Designing a nanobody against a fish CARD protein

The target is a CARD domain-containing protein from teleost fish, and the sequence used here may be a single domain of it.

Target sequence: MSDISESIKDAVISVLPSVPEETLTLLVETILHQGVESKDDLQYIREQEIAEVIRPIQCRKLLNAWK

Starting nanobody: EVQLVESGGGLVQTGDSLRLSCAASGSVSISNLVAWFRQAPGKQRELVARVTGDDSPGYADFAKVRFTISRDTAKQTVYLQMSSLRPEDTAVYYCAVLVNRRLYWGQGTQVTVSS

Computed backbone of the complex, before any changes:
């Protein structure tokens, strides 16, 4: 597993600990596809980029935590 | 109710290509996110590729160069074109669709790549 992939997983789990593993994997890939290269890049993710994977409240929780 | 049926798997040799198909039926629209996963014996399922509702494809690192995901909404079918196959691509390949943020799975199709 890569450092950035694991860092993104940790950043998601710290906010959404109950997300199923396959959904988490899909979310992490979706985030990496946006060009995230460090944990600091998570602040630039927009809701529409992850909205198909998780519910709107979950999106807002993540984005608030990453700002 | 969601029903997904994969097809197109088989035994091939290193370097061959295969196109996997995933036919969706029932009330689900494949305009949502659709993904291919694979599972080799003794390993966890891993993402191969996904396509979002706005047709933005994404790939795992091992698939970026060799595989292409596509969707034909008129046929309710999603494809995975695999080229330059290697023995490590041997796995059961599953398609999945997100419905209300839950993944619904097909039965899987076996791909076996011999050296």
């Amino acid at each position: 597993m890569s450092d950035i992939s694991e860092s993104i997983k940790d950043a998601v789990i710290s906010v959404l600990p109950s997300v199923p593993e396959e959904t988490l994997t899909l979310l992490v890939e979706t985030i990496l596809h946006q060009g995230v290269e460090s944990k600091d890049d998570l602040q630039y993710i927009r809701e529409q980029e992850i909205a198909e994977v998780i519910r709107p409240i979950q999106c807002r929780k993540l984005l608030n935590a990453w700002k | 109710e969601v029903q997904l049926v994969e097809s197109g798997g088989g035994l091939v040799q290193t370097g061959d290509s295969l196109r996997l198909s995933c036919a969706a039926s029932g009330s689900v629209s494949i305009s949502n996110l659709v993904a291919w996963f694979r599972q080799a014996p003794g390993k966890q399922r891993e993402l191969v590729a996904r396509v979002t509702g706005d047709d933005s494809p994404g790939y795992a690192d091992f698939a970026k160069v060799r595989f292409t995901i596509s969707r034909d909404t008129a046929k309710q079918t999603v494809y995975l074109q695999m080229s330059s196959l290697r023995p490590e691509d041997t796995a059961v390949y599953y398609c999945a669709v997100l419905v209300n943020r839950r993944l619904y799975w097909g039965q899987g199709t076996q791909v076996t790549v011999s050296s």

The site is mostly helical, taking in one stretch of the target from Glu22 to His33 and another from Ala51 to Pro56, where Ile54 and Arg55 lie in a loop. Numbering runs sequentially along each chain, without an antibody scheme.

All structures and binding effects here are model predictions, and none is an experimental finding. A script chooses the replacements, and each variant is made from, and compared with, the incumbent, the best design so far.

Variant 1. Gly53→Pro in CDR2 comes with Leu98→Phe in CDR3. The starting nanobody has no reliable placement on the target, so neither old residue has known partners. For this binder, the pair is predicted to hinder binding. The variant is also unplaced, leaving no contacts to explain the decline.

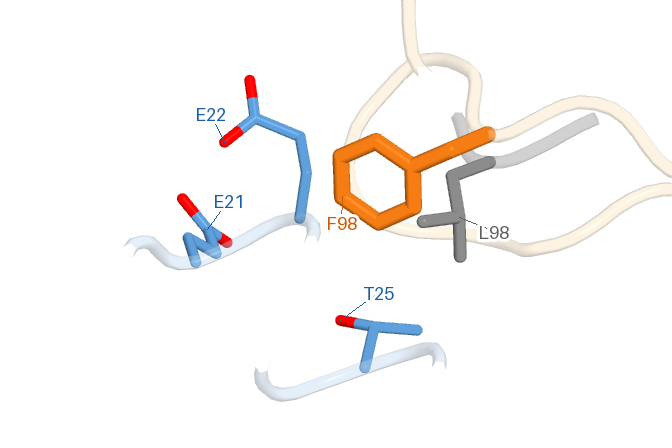
Leu98→Phe near target Glu21, Glu22 and Thr25, with the old binder overlaid on the new pose, the old side chain gray, the new one orange and target residues blue. Dashes in these pictures mark polar contacts in a single prediction; the text counts only contacts that most of the models share.

Variant 2. Leu98→Lys and Leu103→Met replace two CDR3 leucines whose partners are unknown. The model suggests that they probably impair binding. The pose stays uncertain. Losing Leu98 is common to both setbacks so far, but neither variant isolates it.

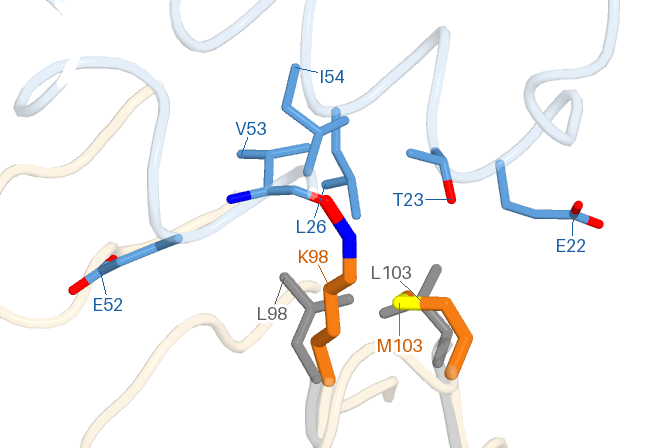
Leu98→Lys and Leu103→Met with target Glu22, Thr23, Leu26, Glu52, Val53 and Ile54.

Variant 3. Ala35→Ile enlarges a CDR1 residue with no established contacts. In terms of predicted binding, this makes the binder inferior to the incumbent. The branched side chain may crowd its neighbours, though there is no trustworthy pose to check.

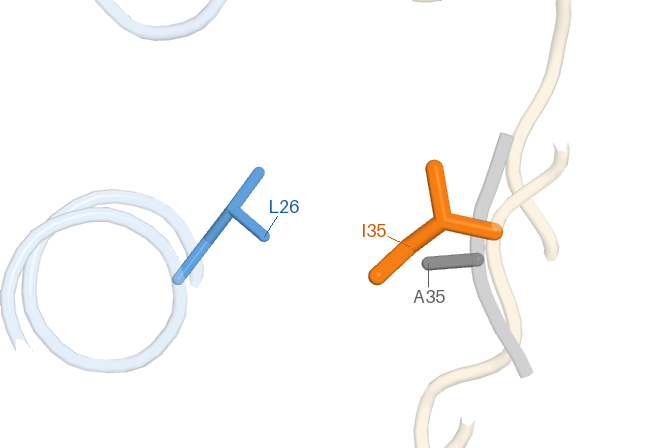
Ala35→Ile beside target Leu26.

Variant 4. Ser31→Thr adds a methyl group in CDR1, again at a residue with no known partner. Computed binding comes out about equal to the incumbent's. This conservative replacement leaves the placement unresolved.

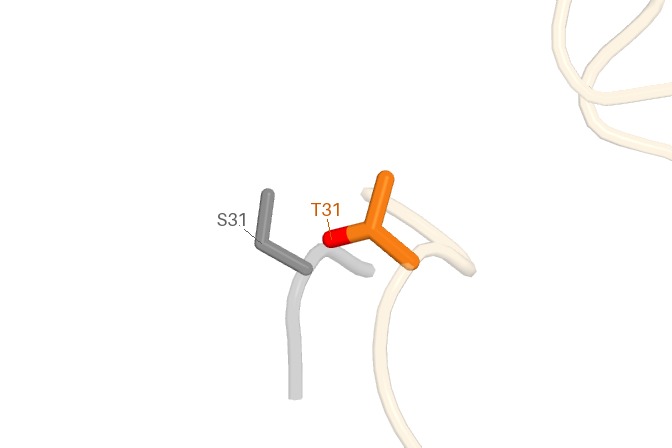
Ser31→Thr, with no target residue near enough to draw.

Variant 5. Pro57→Gly and Tyr59→His alter two CDR2 residues that cannot yet be located on the target. Predicted affinity is essentially unchanged. A looser backbone and a smaller, more polar ring together yield no clear binding mode.

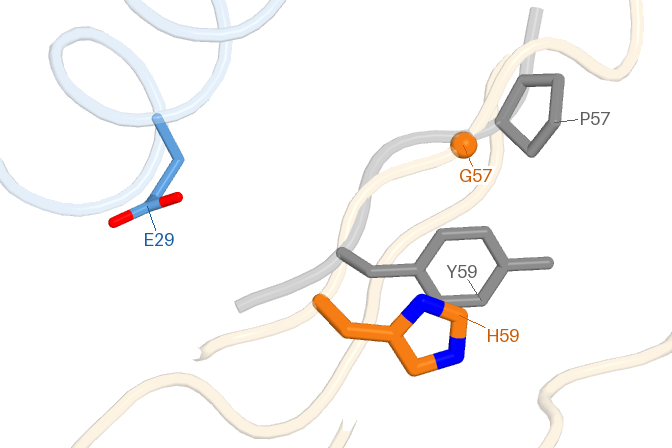
Pro57→Gly and Tyr59→His with target Glu29.

Variant 6. Leu33→Lys puts a positive charge in CDR1, where the leucine has no assignable contacts. For this binder, the replacement is modelled as binding-neutral. With the pose still in doubt, this says little about what a formed interface would tolerate.

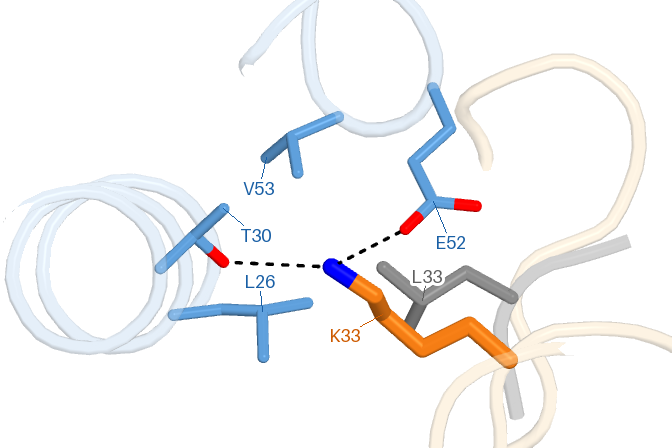
Leu33→Lys with target Leu26, Thr30, Glu52 and Val53.

Variant 7. Ser56→Tyr and Tyr59→Ile change CDR2 at two positions without known partners. By the prediction, they probably make no difference to binding. Adding a ring at one position and removing one at the other fails to settle the nanobody.

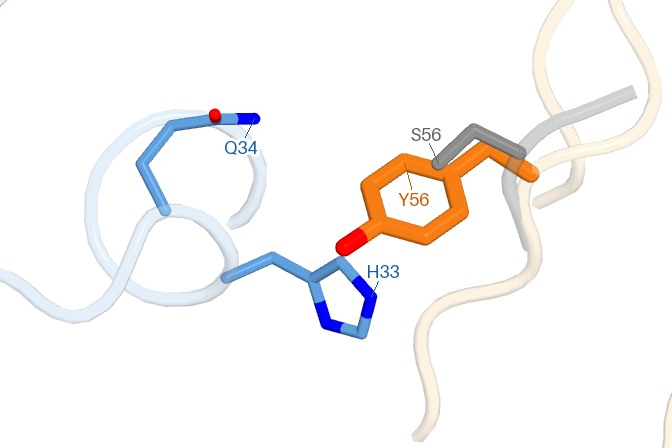
Ser56→Tyr with target His33 and Gln34.

Variant 8. Pro57→Ile exchanges the CDR2 proline, still without defined contacts, for a branched hydrophobic residue. The model puts this binder on par with the incumbent. No dependable interface appears, just as with glycine here.

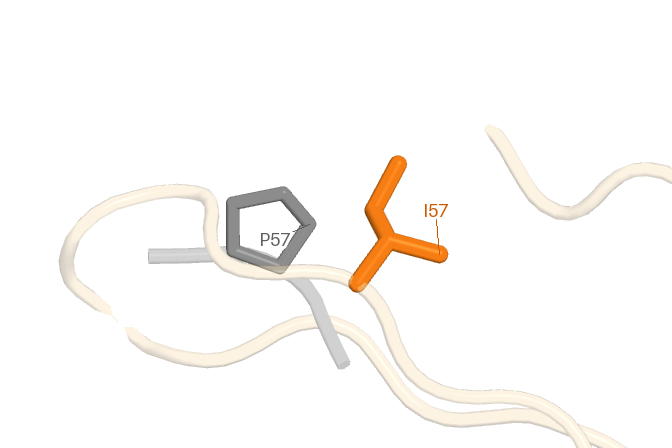
Pro57→Ile, with no target residue within drawing range.

Variant 9. Leu33→Phe brings an aromatic ring to CDR1, where the leucine's partners remain unknown. Binding is expected to be about equal to the incumbent's. Like lysine, phenylalanine leaves the orientation undetermined.

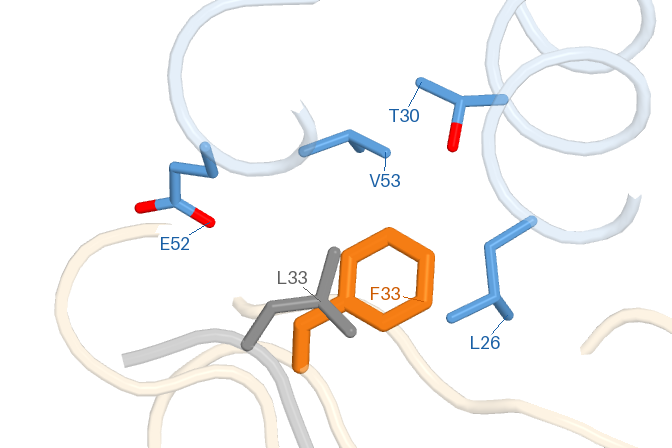
Leu33→Phe with target Leu26, Thr30, Glu52 and Val53.

Variant 10. Tyr59→Phe removes a hydroxyl in CDR2, and Arg101→Tyr trades a charge for a ring in CDR3. Neither old residue has defined contacts. Predicted affinity is greatly improved, and this variant becomes the incumbent. A credible pose emerges, with Tyr101 lying against target Val53, Ile54 and Arg55, and Phe59 just grazing target Glu29. A ring plausibly suits that partly hydrophobic patch, whereas arginine could be repelled by Arg55. The contacts point toward Tyr101, but the gain belongs to the pair, and both are carried forward.

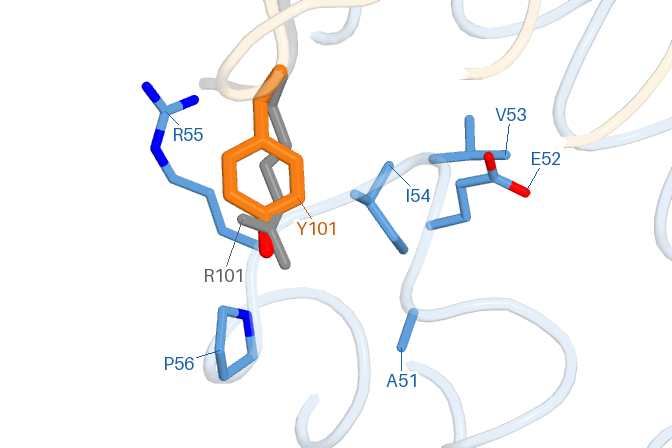
Arg101→Tyr against the target stretch from Ala51 to Pro56.

Variant 11. Leu103→His replaces a CDR3 leucine that now rests against target Glu22 and Leu26. For this binder, the replacement is predicted to hinder binding severely. Histidine keeps both neighbours and also reaches target Thr23, so lost contacts are not the explanation. A flat, polar ring probably fits against Leu26 less well than leucine does.

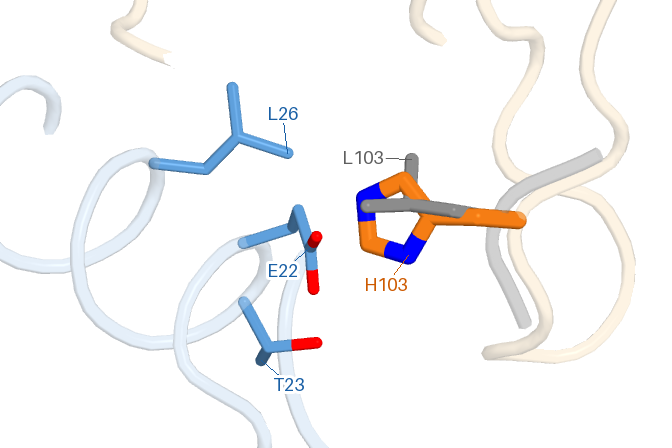
Leu103→His with target Glu22, Thr23 and Leu26.

Variant 12. Leu33→Gly in CDR1 accompanies Ser56→Ile in CDR2. Binder Leu33 touches target Leu26 and Glu52 and hydrogen-bonds to Glu52 through its backbone, while Ser56 hydrogen-bonds to target His33. The model indicates that the pair probably impairs binding, and by a wide margin. Gly33 holds no lasting contact, and Ile56 leans on His33 without the hydrogen bond. Either loss could be responsible.

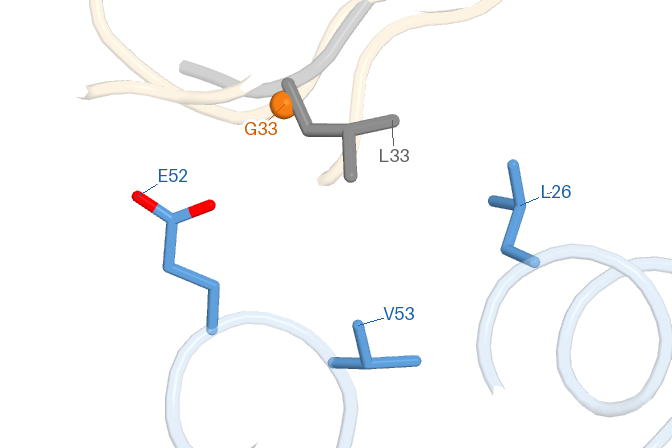
Leu33→Gly with target Leu26, Glu52 and Val53.

Variant 13. Tyr101→Gln removes the CDR3 ring that covers target Val53, Ile54 and Arg55. In predicted binding, the result is far inferior to the incumbent. Glutamine still meets Ile54 and Arg55 but loses Val53, and binder Phe37 and Leu103 both part from target Leu26. This single replacement shows that the side chain at 101 matters, perhaps because the ring braces the wider interface.

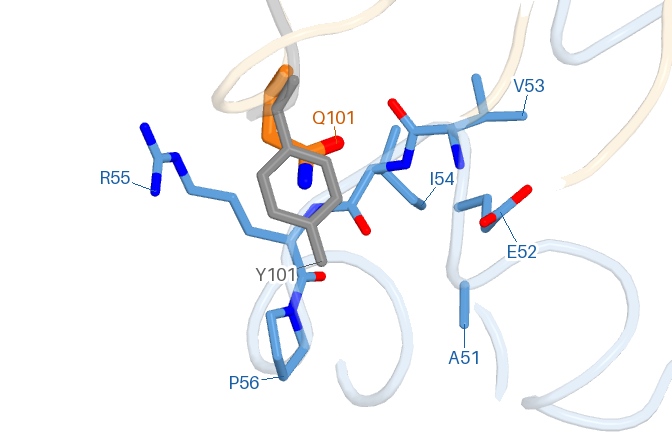
Tyr101→Gln beside target Ala51 through Pro56, including Val53.

Variant 14. Thr52→Leu changes a CDR2 residue that only brushes target Glu52. Computed binding comes out stronger than the incumbent's, and this variant takes over with Leu52 added. Leucine makes fuller contact with Glu52, probably because its longer reach covers the glutamate's hydrocarbon stem. Even a charged residue can offer a nonpolar surface.

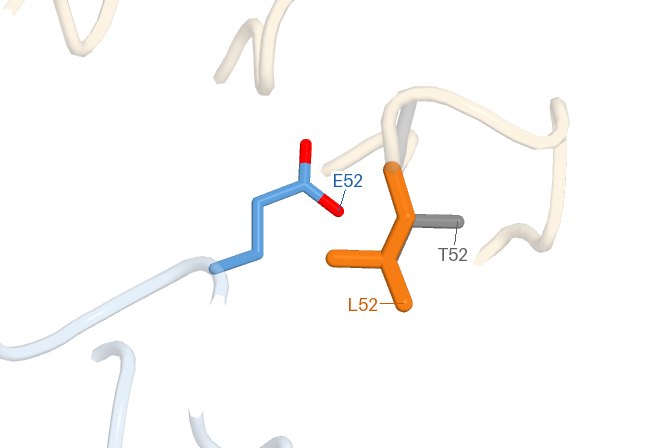
Thr52→Leu next to target Glu52.

Variant 15. Leu33→Pro in CDR1 is paired with Tyr101→Leu in CDR3. Leu33 contacts target Leu26 and Glu52, with a backbone hydrogen bond to the latter, and Tyr101 spans target Val53 to Arg55. Predicted affinity is sharply reduced. Proline, which has no backbone NH, still touches Glu52 but loses the bond and Leu26. Leu101 meets target Ile54 and Gln58, and its backbone bonds to target Thr23. Binder Phe37 leaves target Thr25 and Leu26, binder Leu47 leaves Leu26, and binder Asp54 approaches the like-charged Glu52. The whole pose seems to shift, and either replacement could be the cause.

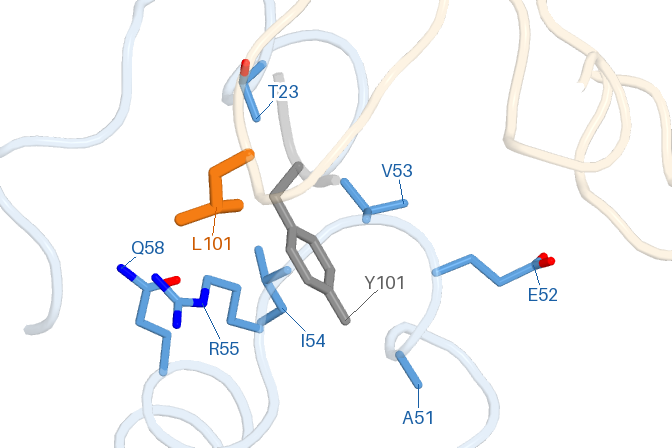
Tyr101→Leu with target Thr23, Ala51 through Arg55, and Gln58.

Variant 16. Tyr101→Trp and Leu103→Ile reshape CDR3, where the tyrosine covers target Val53 to Arg55 and the leucine meets target Glu22 and Leu26. For this binder, the pair is expected to hinder binding. Tryptophan hydrogen-bonds to the backbone of target Ala51 and Ile54 and touches Ile54, Arg55 and Pro56, but gives up Val53. Ile103 keeps only Glu22, and binder Phe37 loses target Thr25. The new bonds apparently do not repay the lost packing, although the two replacements cannot be judged separately.

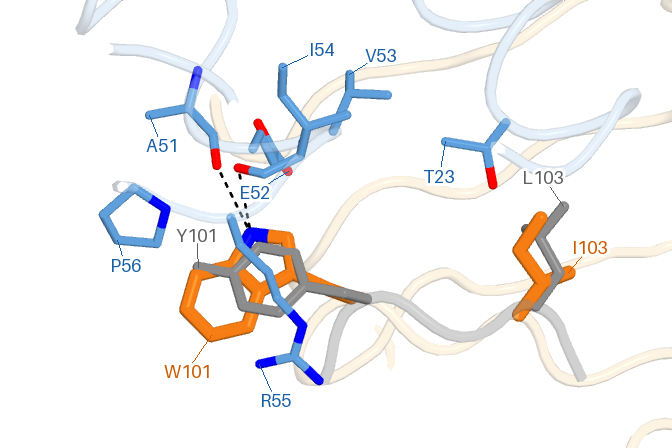
Tyr101→Trp and Leu103→Ile with target Thr23 and Ala51 through Pro56.

Variant 17. Asn100→Asp adds a negative charge at a CDR3 residue with no persistent target contact. According to the model, it probably makes no difference to binding, and the incumbent stays. Aspartate only skims target Arg55, perhaps too loosely for the opposite charges to pay off.

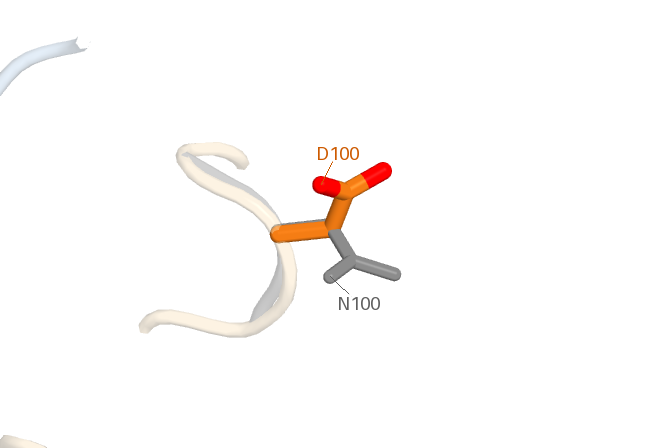
Asn100→Asp, with no target residue close enough to appear.

The best design overall is variant 14, which carries Thr52→Leu, Tyr59→Phe and Arg101→Tyr. It is predicted to bind far better than the starting nanobody, with moderate confidence in the modelled interface.

Final nanobody: EVQLVESGGGLVQTGDSLRLSCAASGSVSISNLVAWFRQAPGKQRELVARVLGDDSPGFADFAKVRFTISRDTAKQTVYLQMSSLRPEDTAVYYCAVLVNYRLYWGQGTQVTVSS

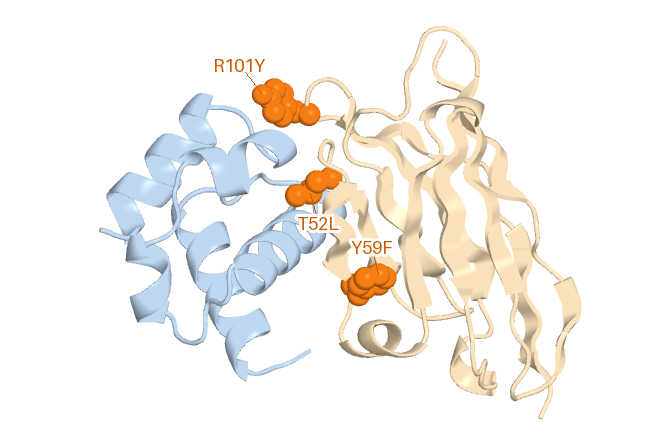
The whole final complex, with the target pale blue, the binder pale orange and side chains that differ from the start as orange spheres.

The predictions favor a binder that surrounds target Leu26 with hydrophobic side chains and lays a ring across target Val53, Ile54 and Arg55. Tyrosine at binder position 101 is the best ring tried, with Leu98 also touching Val53. Binder Leu33, Leu103 and the framework residues Phe37 and Leu47 gather around Leu26, while framework Trp105 meets target Glu22. The framework contributions are inferred from the model and are not tested by replacement.

At target Glu52, the predictions favor leucine over threonine at binder position 52, alongside backbone hydrogen bonds from binder Leu33 and Gly53. Target Glu29 takes a salt bridge from binder Arg50 and a hydrogen bond from the backbone of binder Phe59.

They argue against glutamine at 101 and histidine at 103 and, less directly, against glycine or proline at 33. Above all, they favor keeping the packing around target Leu26 and Val53, since extra hydrogen bonds do not rescue the variants that disturb it.